Biochemist: The target is a NUDIX domain protein from Rhodobacterales, and the binder is a 94-residue minibinder.

Target: MEFSGAKLALFIGDDLLVVQRDDKAEIPYPGHWDLMGGGREGEEKPEDCALREAWEEVGLKIPEGDICWSRSYSRPRGLVWFFVTRQPPELVKQIKLGDEGQCWSLMAPEDYCGHELAVPHLAQRLQDYLDEAGTA

Starting design: MNEFERLNEELKSLKGLEKLRKKHIRLFEGTYKVINEEFEEGKISEEEYDEAMRDLLKFMRLAIENVKLGNEAKLKEILIQTNDLRAYVLGEDV

This is the structural model for those sequences.
Amino acid sequence: MEFSGAKLALFIGDDLLVVQRDDKAEIPYPGHWDLMGGGREGEEKPEDCALREAWEEVGLKIPEGDICWSRSYSRPRGLVWFFVTRQPPELVKQIKLGDEGQCWSLMAPEDYCGHELAVPHLAQRLQDYLDEAGTA
Amino acid sequence: MNEFERLNEELKSLKGLEKLRKKHIRLFEGTYKVINEEFEEGKISEEEYDEAMRDLLKFMRLAIENVKLGNEAKLKEILIQTNDLRAYVLGEDV
């Protein structure tokens, strides 16, 4: 029950919404393609953490009922959650990149999983989802 | 000269794999700075500082060894491990 953060793989139509991390020497994975998400704030539950981060980072309000897949993973500071939601293609019109991050893109999930600049743990977690959904 | 500085100078002095080696140097220097800053700001304990520094030095020694061996695959693994160390120290490992 002790979780430290959550990530959201947010599909707009068939493609994954990704945000490029700043290319700064003092952050982890500079210049890599990241997913929505971040650290727990206050007493929020994992779903609320991921959805709050999506609002803050890309300006999208996603209903909790639209989460279609979840899994926790163990990391040194606690559990982290990985959520998936699939949204209609029209949601792309509502994206508003927040104060952090360089840019956003829509990326085929297979391309993210094989991308040299994908965050490696997130690429693997996305692959876990794709393997369960039975898609290649 | 402390152990980090000694290893960093050794890595800088090696020949071969120039692009990948420079990537490692940049990552190690940034990670060293992050560990020291987080400790100075009281965000990590002395025990966490000691562990993080030991891991960083270990990764630097492995990078030196694998530059000499020409082992690009291992060098790429070391980049991941060092990024994960930085994420851990910053509390950003999600």

How do they sit together?

Structural biologist: The binder's fourth helix lies against the target's Asp23–Pro30 loop, also reaching target Arg75, Pro76, Arg77 and Pro120. Its second and third helices add salt bridges, and its terminal Val94 nestles against the target's strands. These structures are computed, and every effect on binding comes from a calculated assessment of the interface rather than an experiment.

Biochemist: Each mutant changes the binder and faces the incumbent, the best design so far. What about proline in place of Asp84 and aspartate in place of Glu92?

Structural biologist: It ranks far lower, with no reliable pose. Asp84 hydrogen-bonds to target Tyr29 and pairs with target Arg75, while Glu92 rests on target Pro28. Proline removes the charge at 84 and probably distorts the fourth helix.

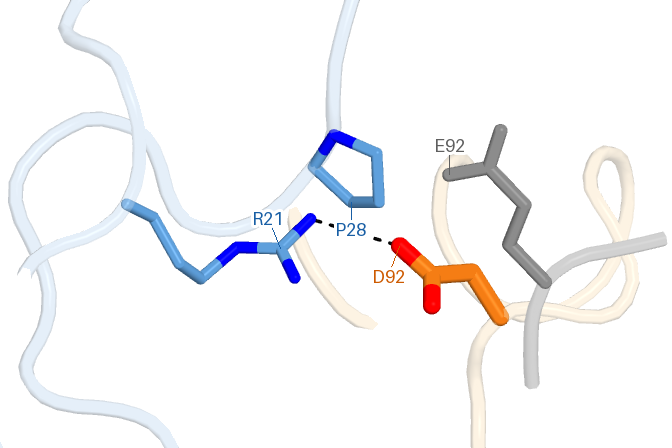
Aspartate in place of Glu92 near target Arg21 and Pro28, with the old side chain gray, the new one orange and target residues blue. Dashes in these pictures mark polar contacts in a single prediction; only those that persist from model to model count as bonds in the text.

Biochemist: Phenylalanine in place of Asp84, and glutamate in place of Tyr88?

Structural biologist: Predicted affinity falls sharply, and the placement is uncertain. Phenylalanine cannot replace Asp84's polar bonds, and glutamate lacks the ring Tyr88 lays against target Pro76 and Arg77. Either could be responsible.

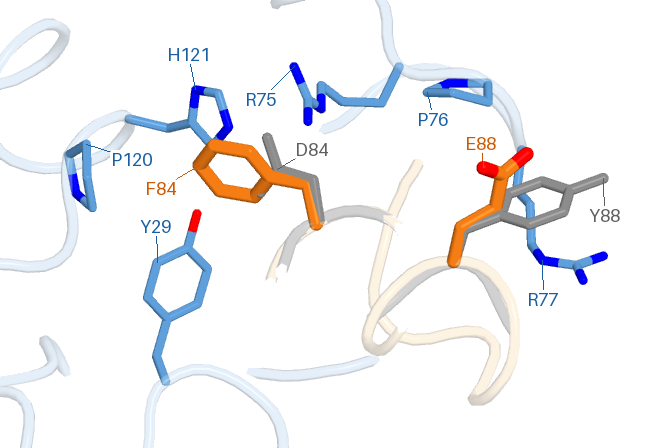
Phe84 and Glu88, overlaid on the incumbent's pose, near target Tyr29, Arg75, Pro76 and Arg77.

Biochemist: Serine in place of Ala87, and histidine in place of Tyr88?

Structural biologist: This underperforms badly in silico, with no dependable pose. Both swaps add polarity where the binder covers target prolines, Pro28 and Pro76 respectively, which may weaken the packing.

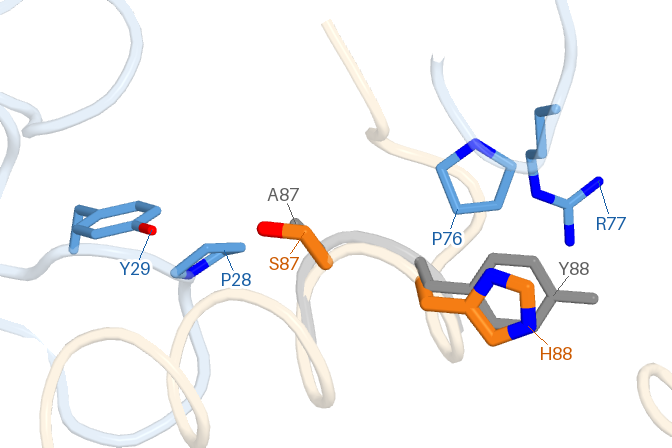
Ser87 and His88 beside target Pro28, Tyr29, Pro76 and Arg77.

Biochemist: Aspartate in place of Gly30, and glutamine in place of Glu48?

Structural biologist: It ranks much lower and cannot be placed with confidence. Gly30, in the second helix, grazes target Ala25, so aspartate may crowd that spot. Glutamine, in the third helix, cannot form Glu48's salt bridge to target Arg77.

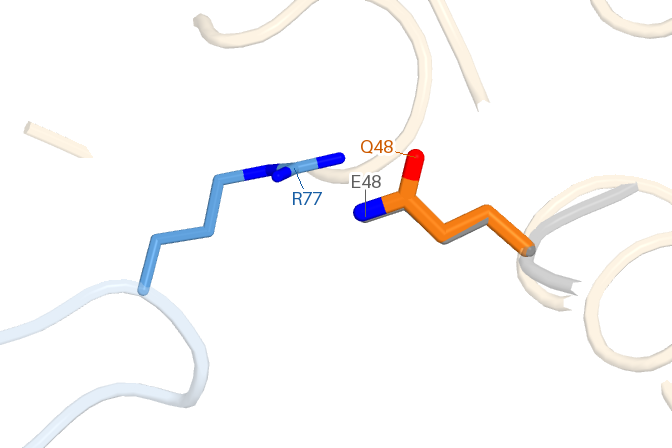
Glutamine in place of Glu48, overlaid on the incumbent's pose, near target Arg77.

Biochemist: Lysine in place of Arg26, and glycine in place of Ala87?

Structural biologist: Predicted affinity is about unchanged, and the incumbent stays. Lysine loses Arg26's salt bridge and hydrogen bond to target Asp23, and glycine only brushes target Pro28. Apparently the interface can spare these contacts.

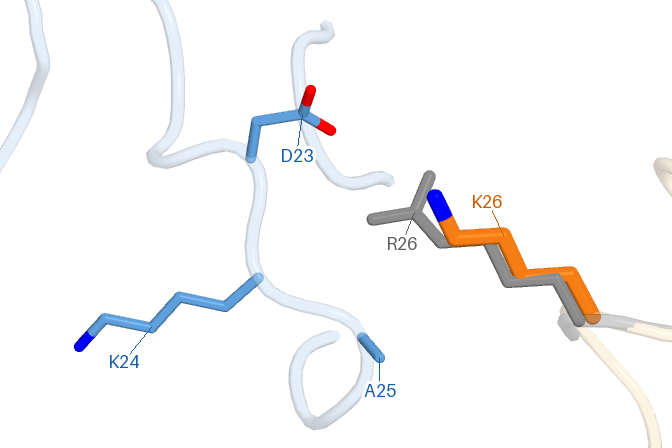
Lysine in place of Arg26 near target Asp23, Lys24 and Ala25.

Biochemist: Aspartate in place of Glu48, and valine in place of Tyr88?

Structural biologist: The mutant is predicted to bind more weakly. Both shorter side chains let go of target Arg77: the salt bridge from 48 disappears, as do the packing and backbone hydrogen bond from 88. Valine still touches target Pro76.

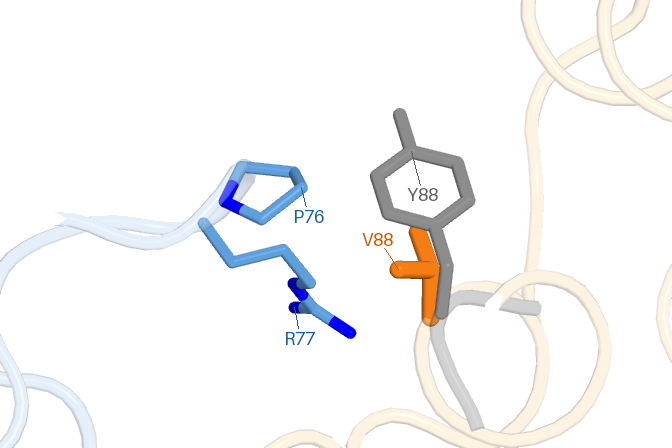
Valine in place of Tyr88 beside target Pro76 and Arg77.

Biochemist: Isoleucine in place of Arg26, and valine in place of Ala87?

Structural biologist: The pair is computed to be strongly unfavorable, leaving no trustworthy pose. Isoleucine cannot bond with target Asp23, and valine puts a branched side chain by target Pro28. The lysine mutant lost Asp23 harmlessly, so that loss alone seems insufficient.

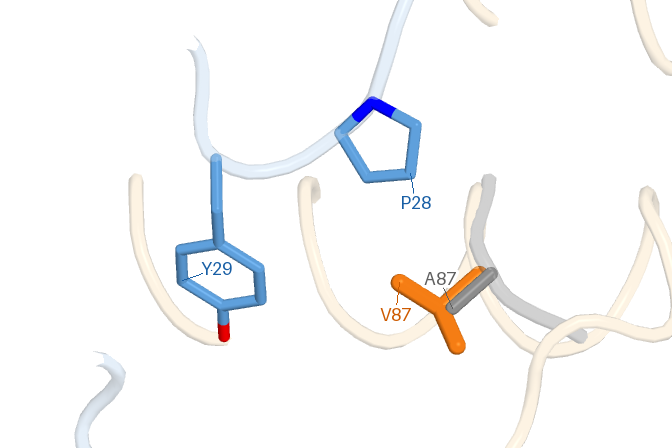
Valine in place of Ala87 beside target Pro28 and Tyr29.

Biochemist: Asparagine in place of Val34, and isoleucine in place of Ala87?

Structural biologist: It ranks lower. Asn34 trades packing on target Glu26 for a hydrogen bond to its backbone, which binder Arg86 now bonds too. Ile87 reaches target Tyr29 as well as Pro28, but binder Val94 leaves target Val80. Perhaps the extra bulk shifts the fit.

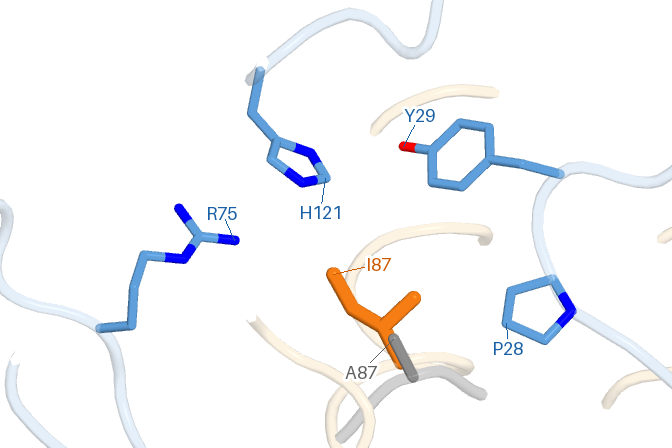
Isoleucine in place of Ala87 among target Pro28, Tyr29, Arg75 and His121.

Biochemist: Aspartate in place of Asn71, and threonine in place of Ile80?

Structural biologist: Predicted affinity rises, and this becomes the incumbent. Thr80 keeps isoleucine's packing on target Pro120, and its backbone gains a hydrogen bond to target Tyr29, possibly because a smaller side chain allows a closer approach. Loop position 71 makes no steady target contact either way, though its contribution cannot be excluded.

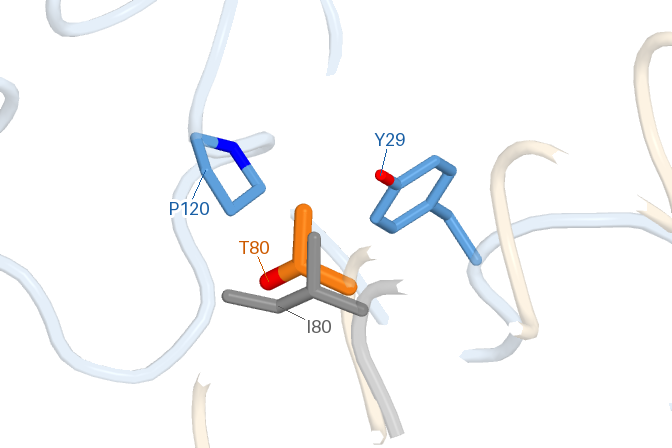
Threonine in place of Ile80 near target Tyr29 and Pro120.

Biochemist: Lysine in place of Arg86, and proline in place of Leu90?

Structural biologist: It is predicted to bind far more weakly. Lysine preserves arginine's hydrogen bonds to the backbone of target Ala25 and Ile27. Pro90, however, leaves target Pro28 for Arg77, while binder Glu48 loses its salt bridge and Thr80 loses target Pro120. Proline may be deforming the helix's end.

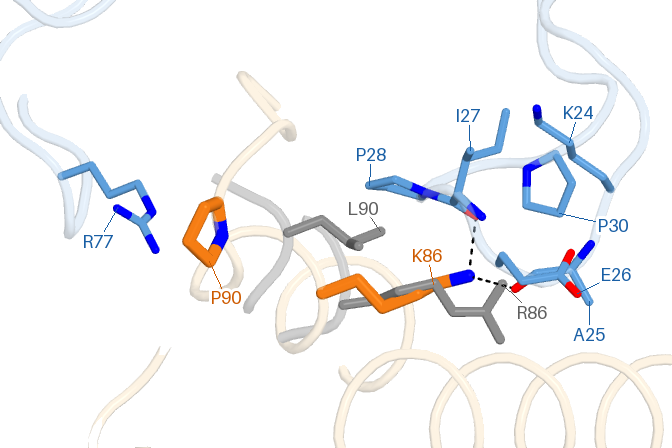
Lys86 and Pro90 with target Ala25, Glu26, Ile27, Pro28 and Arg77.

Biochemist: Tryptophan in place of both Arg86 and Tyr88?

Structural biologist: That underperforms in silico. Trp88 keeps tyrosine's contacts, and Trp86 lies on target Glu26, Ile27 and Pro28 without arginine's hydrogen bonds. Binder Val34, Glu92 and Asp93 lose their packing, suggesting that the large rings disturb the surrounding fit.

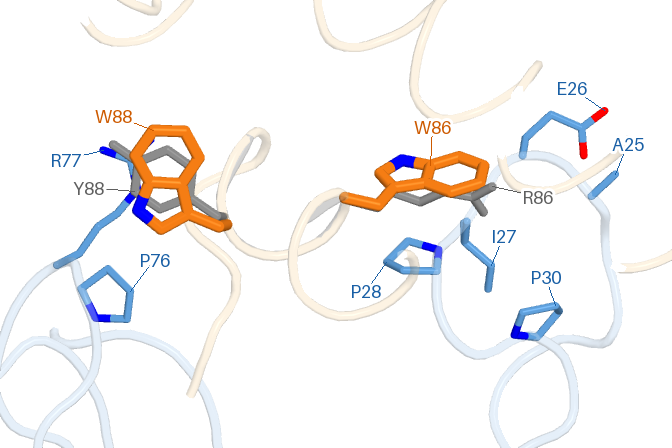
Trp86 and Trp88 with target Glu26, Ile27, Pro28, Pro76 and Arg77.

Biochemist: Glycine in place of Asp84, and threonine in place of Leu90?

Structural biologist: Predicted affinity falls steeply, and no pose is convincing. Glycine has no side chain to engage target Tyr29 or Arg75 and tends to loosen helices. Threonine offers target Pro28 less hydrophobic surface than leucine does.

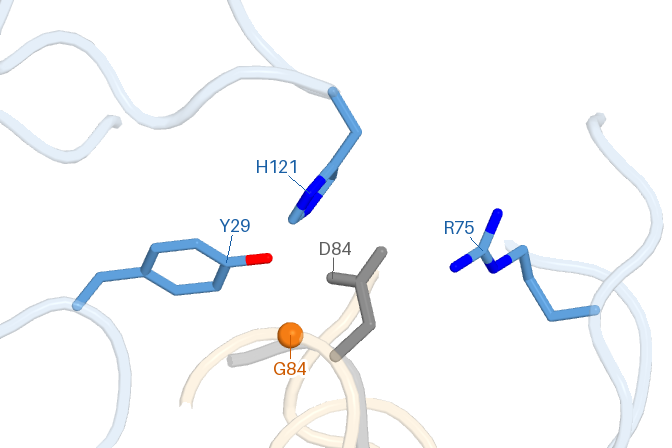
Glycine in place of Asp84 near target Tyr29, Arg75 and His121.

Biochemist: Glutamate in place of Lys23, and glutamine in place of Glu48?

Structural biologist: It ranks about level, so the incumbent stands. The second helix loses Lys23's salt bridge to target Glu116, and Gln48 only skims target Arg77. Both bridges seem dispensable, which casts suspicion on Asp30 in the earlier Gln48 mutant.

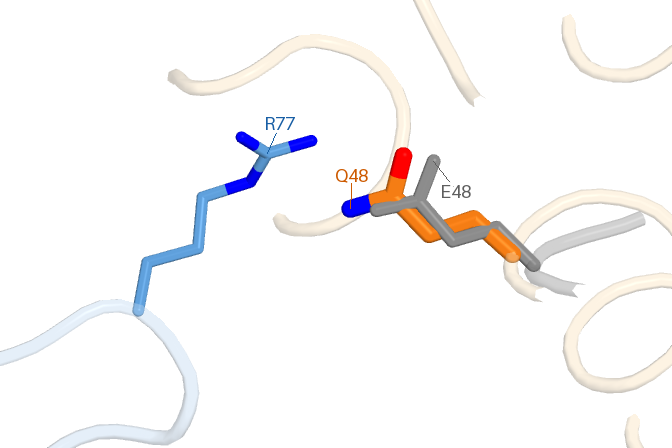
Glutamine in place of Glu48 near target Arg77.

Biochemist: Histidine in place of Arg26, and phenylalanine in place of Leu90?

Structural biologist: These swaps are computed to be very unfavorable. Histidine loses target Asp23, and phenylalanine makes only glancing contact with target Glu26 and Pro28, despite its size. A new salt bridge from binder Glu92 to target Arg21 does not compensate. Losing leucine's fit is a plausible cause.

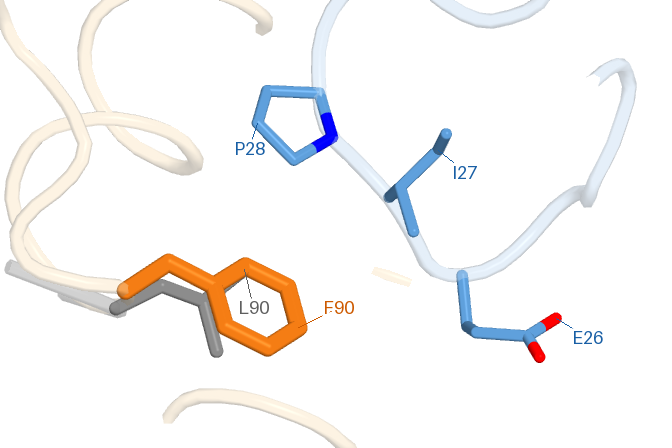
Phenylalanine in place of Leu90 near target Glu26, Ile27 and Pro28.

Biochemist: Leucine in place of Asn83, and phenylalanine in place of Tyr88?

Structural biologist: It ranks far lower, without a credible pose. Asn83 packs against target Tyr29 and hydrogen-bonds to its backbone, a bond leucine's side chain cannot make. Phenylalanine removes only Tyr88's hydroxyl, so I suspect position 83, though neither swap appears alone.

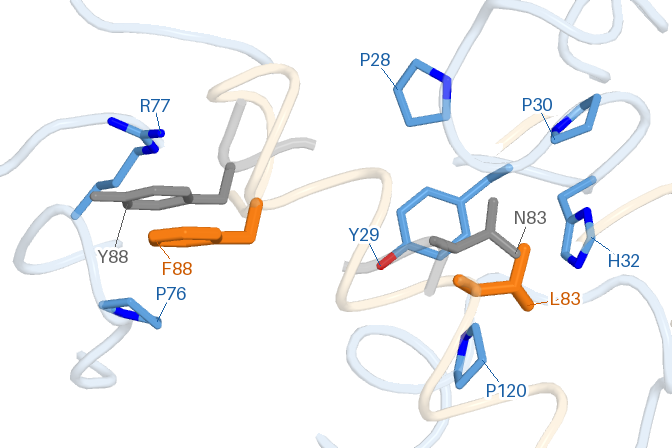
Leu83 and Phe88 with target Pro28, Tyr29, Pro76 and Arg77.

Biochemist: Phenylalanine in place of Leu57, and methionine in place of Arg86?

Structural biologist: This is predicted to bind much more tightly and becomes the incumbent. Met86 gives up arginine's hydrogen bonds but lies along target Glu26, Ile27 and Pro28, where a flexible, nonpolar chain may fit better than rigid tryptophan. Position 57, in the third helix, has no steady target contact before or after, but could alter the binder's own packing, so credit is uncertain. The gain comes despite binder Glu92 leaving target Pro28 and binder Glu37 approaching the like-charged target Glu26.

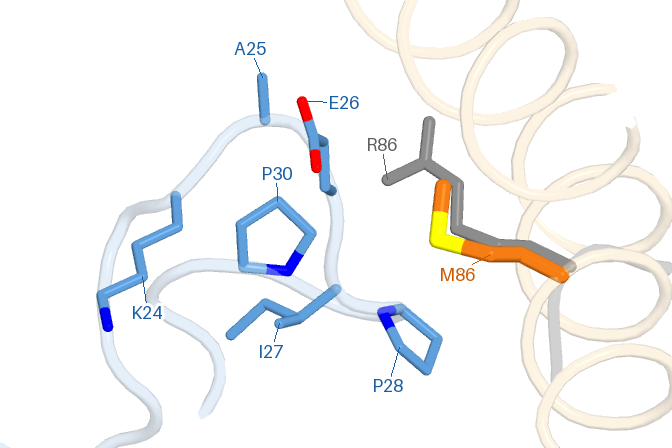
Methionine in place of Arg86 along the target loop from Lys24 to Pro30.

Biochemist: Which design is best overall?

Structural biologist: That one, carrying Phe57, Asp71, Thr80 and Met86. It ranks far above the start, and its interface is predicted with confidence.

Final design: MNEFERLNEELKSLKGLEKLRKKHIRLFEGTYKVINEEFEEGKISEEEYDEAMRDLFKFMRLAIENVKLGDEAKLKEILTQTNDLMAYVLGEDV

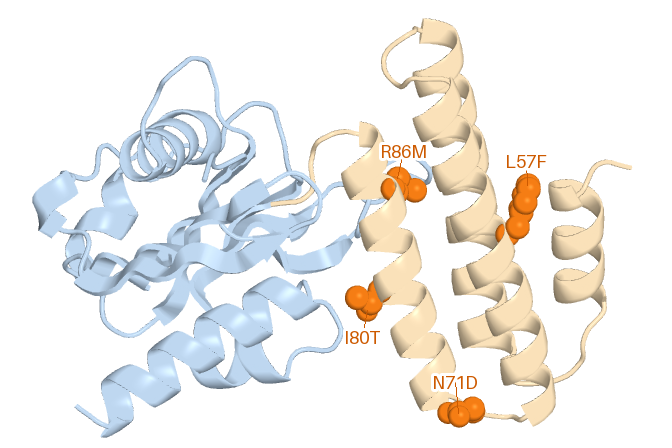
The final complex, target pale blue and binder pale orange, with side chains that differ from the start as orange spheres.

Biochemist: So what does this target want from a binder?

Structural biologist: The predictions favor an intact fourth helix with nonpolar side chains around target Pro28: methionine at 86, a small residue at 87 and leucine at 90. Target Tyr29 calls for hydrogen-bonding partners, supplied by the backbone of Thr80, by Asn83 and by Asp84, whose negative charge also suits target Arg75. Tyrosine at 88 covers target Pro76 and Arg77. The binder's Asp93 and Val94 add contacts at the tail but go untested, while the salt bridges from positions 23, 26 and 48 look less important.

The predictions argue against proline in that helix, branched side chains at 87, aspartate at 30, and replacing Asn83, Asp84, Tyr88 or Leu90. Because the swaps all come in pairs, these preferences remain inferences, firmest at 84, 88 and 90, where every replacement tried appears in a lower-ranking mutant.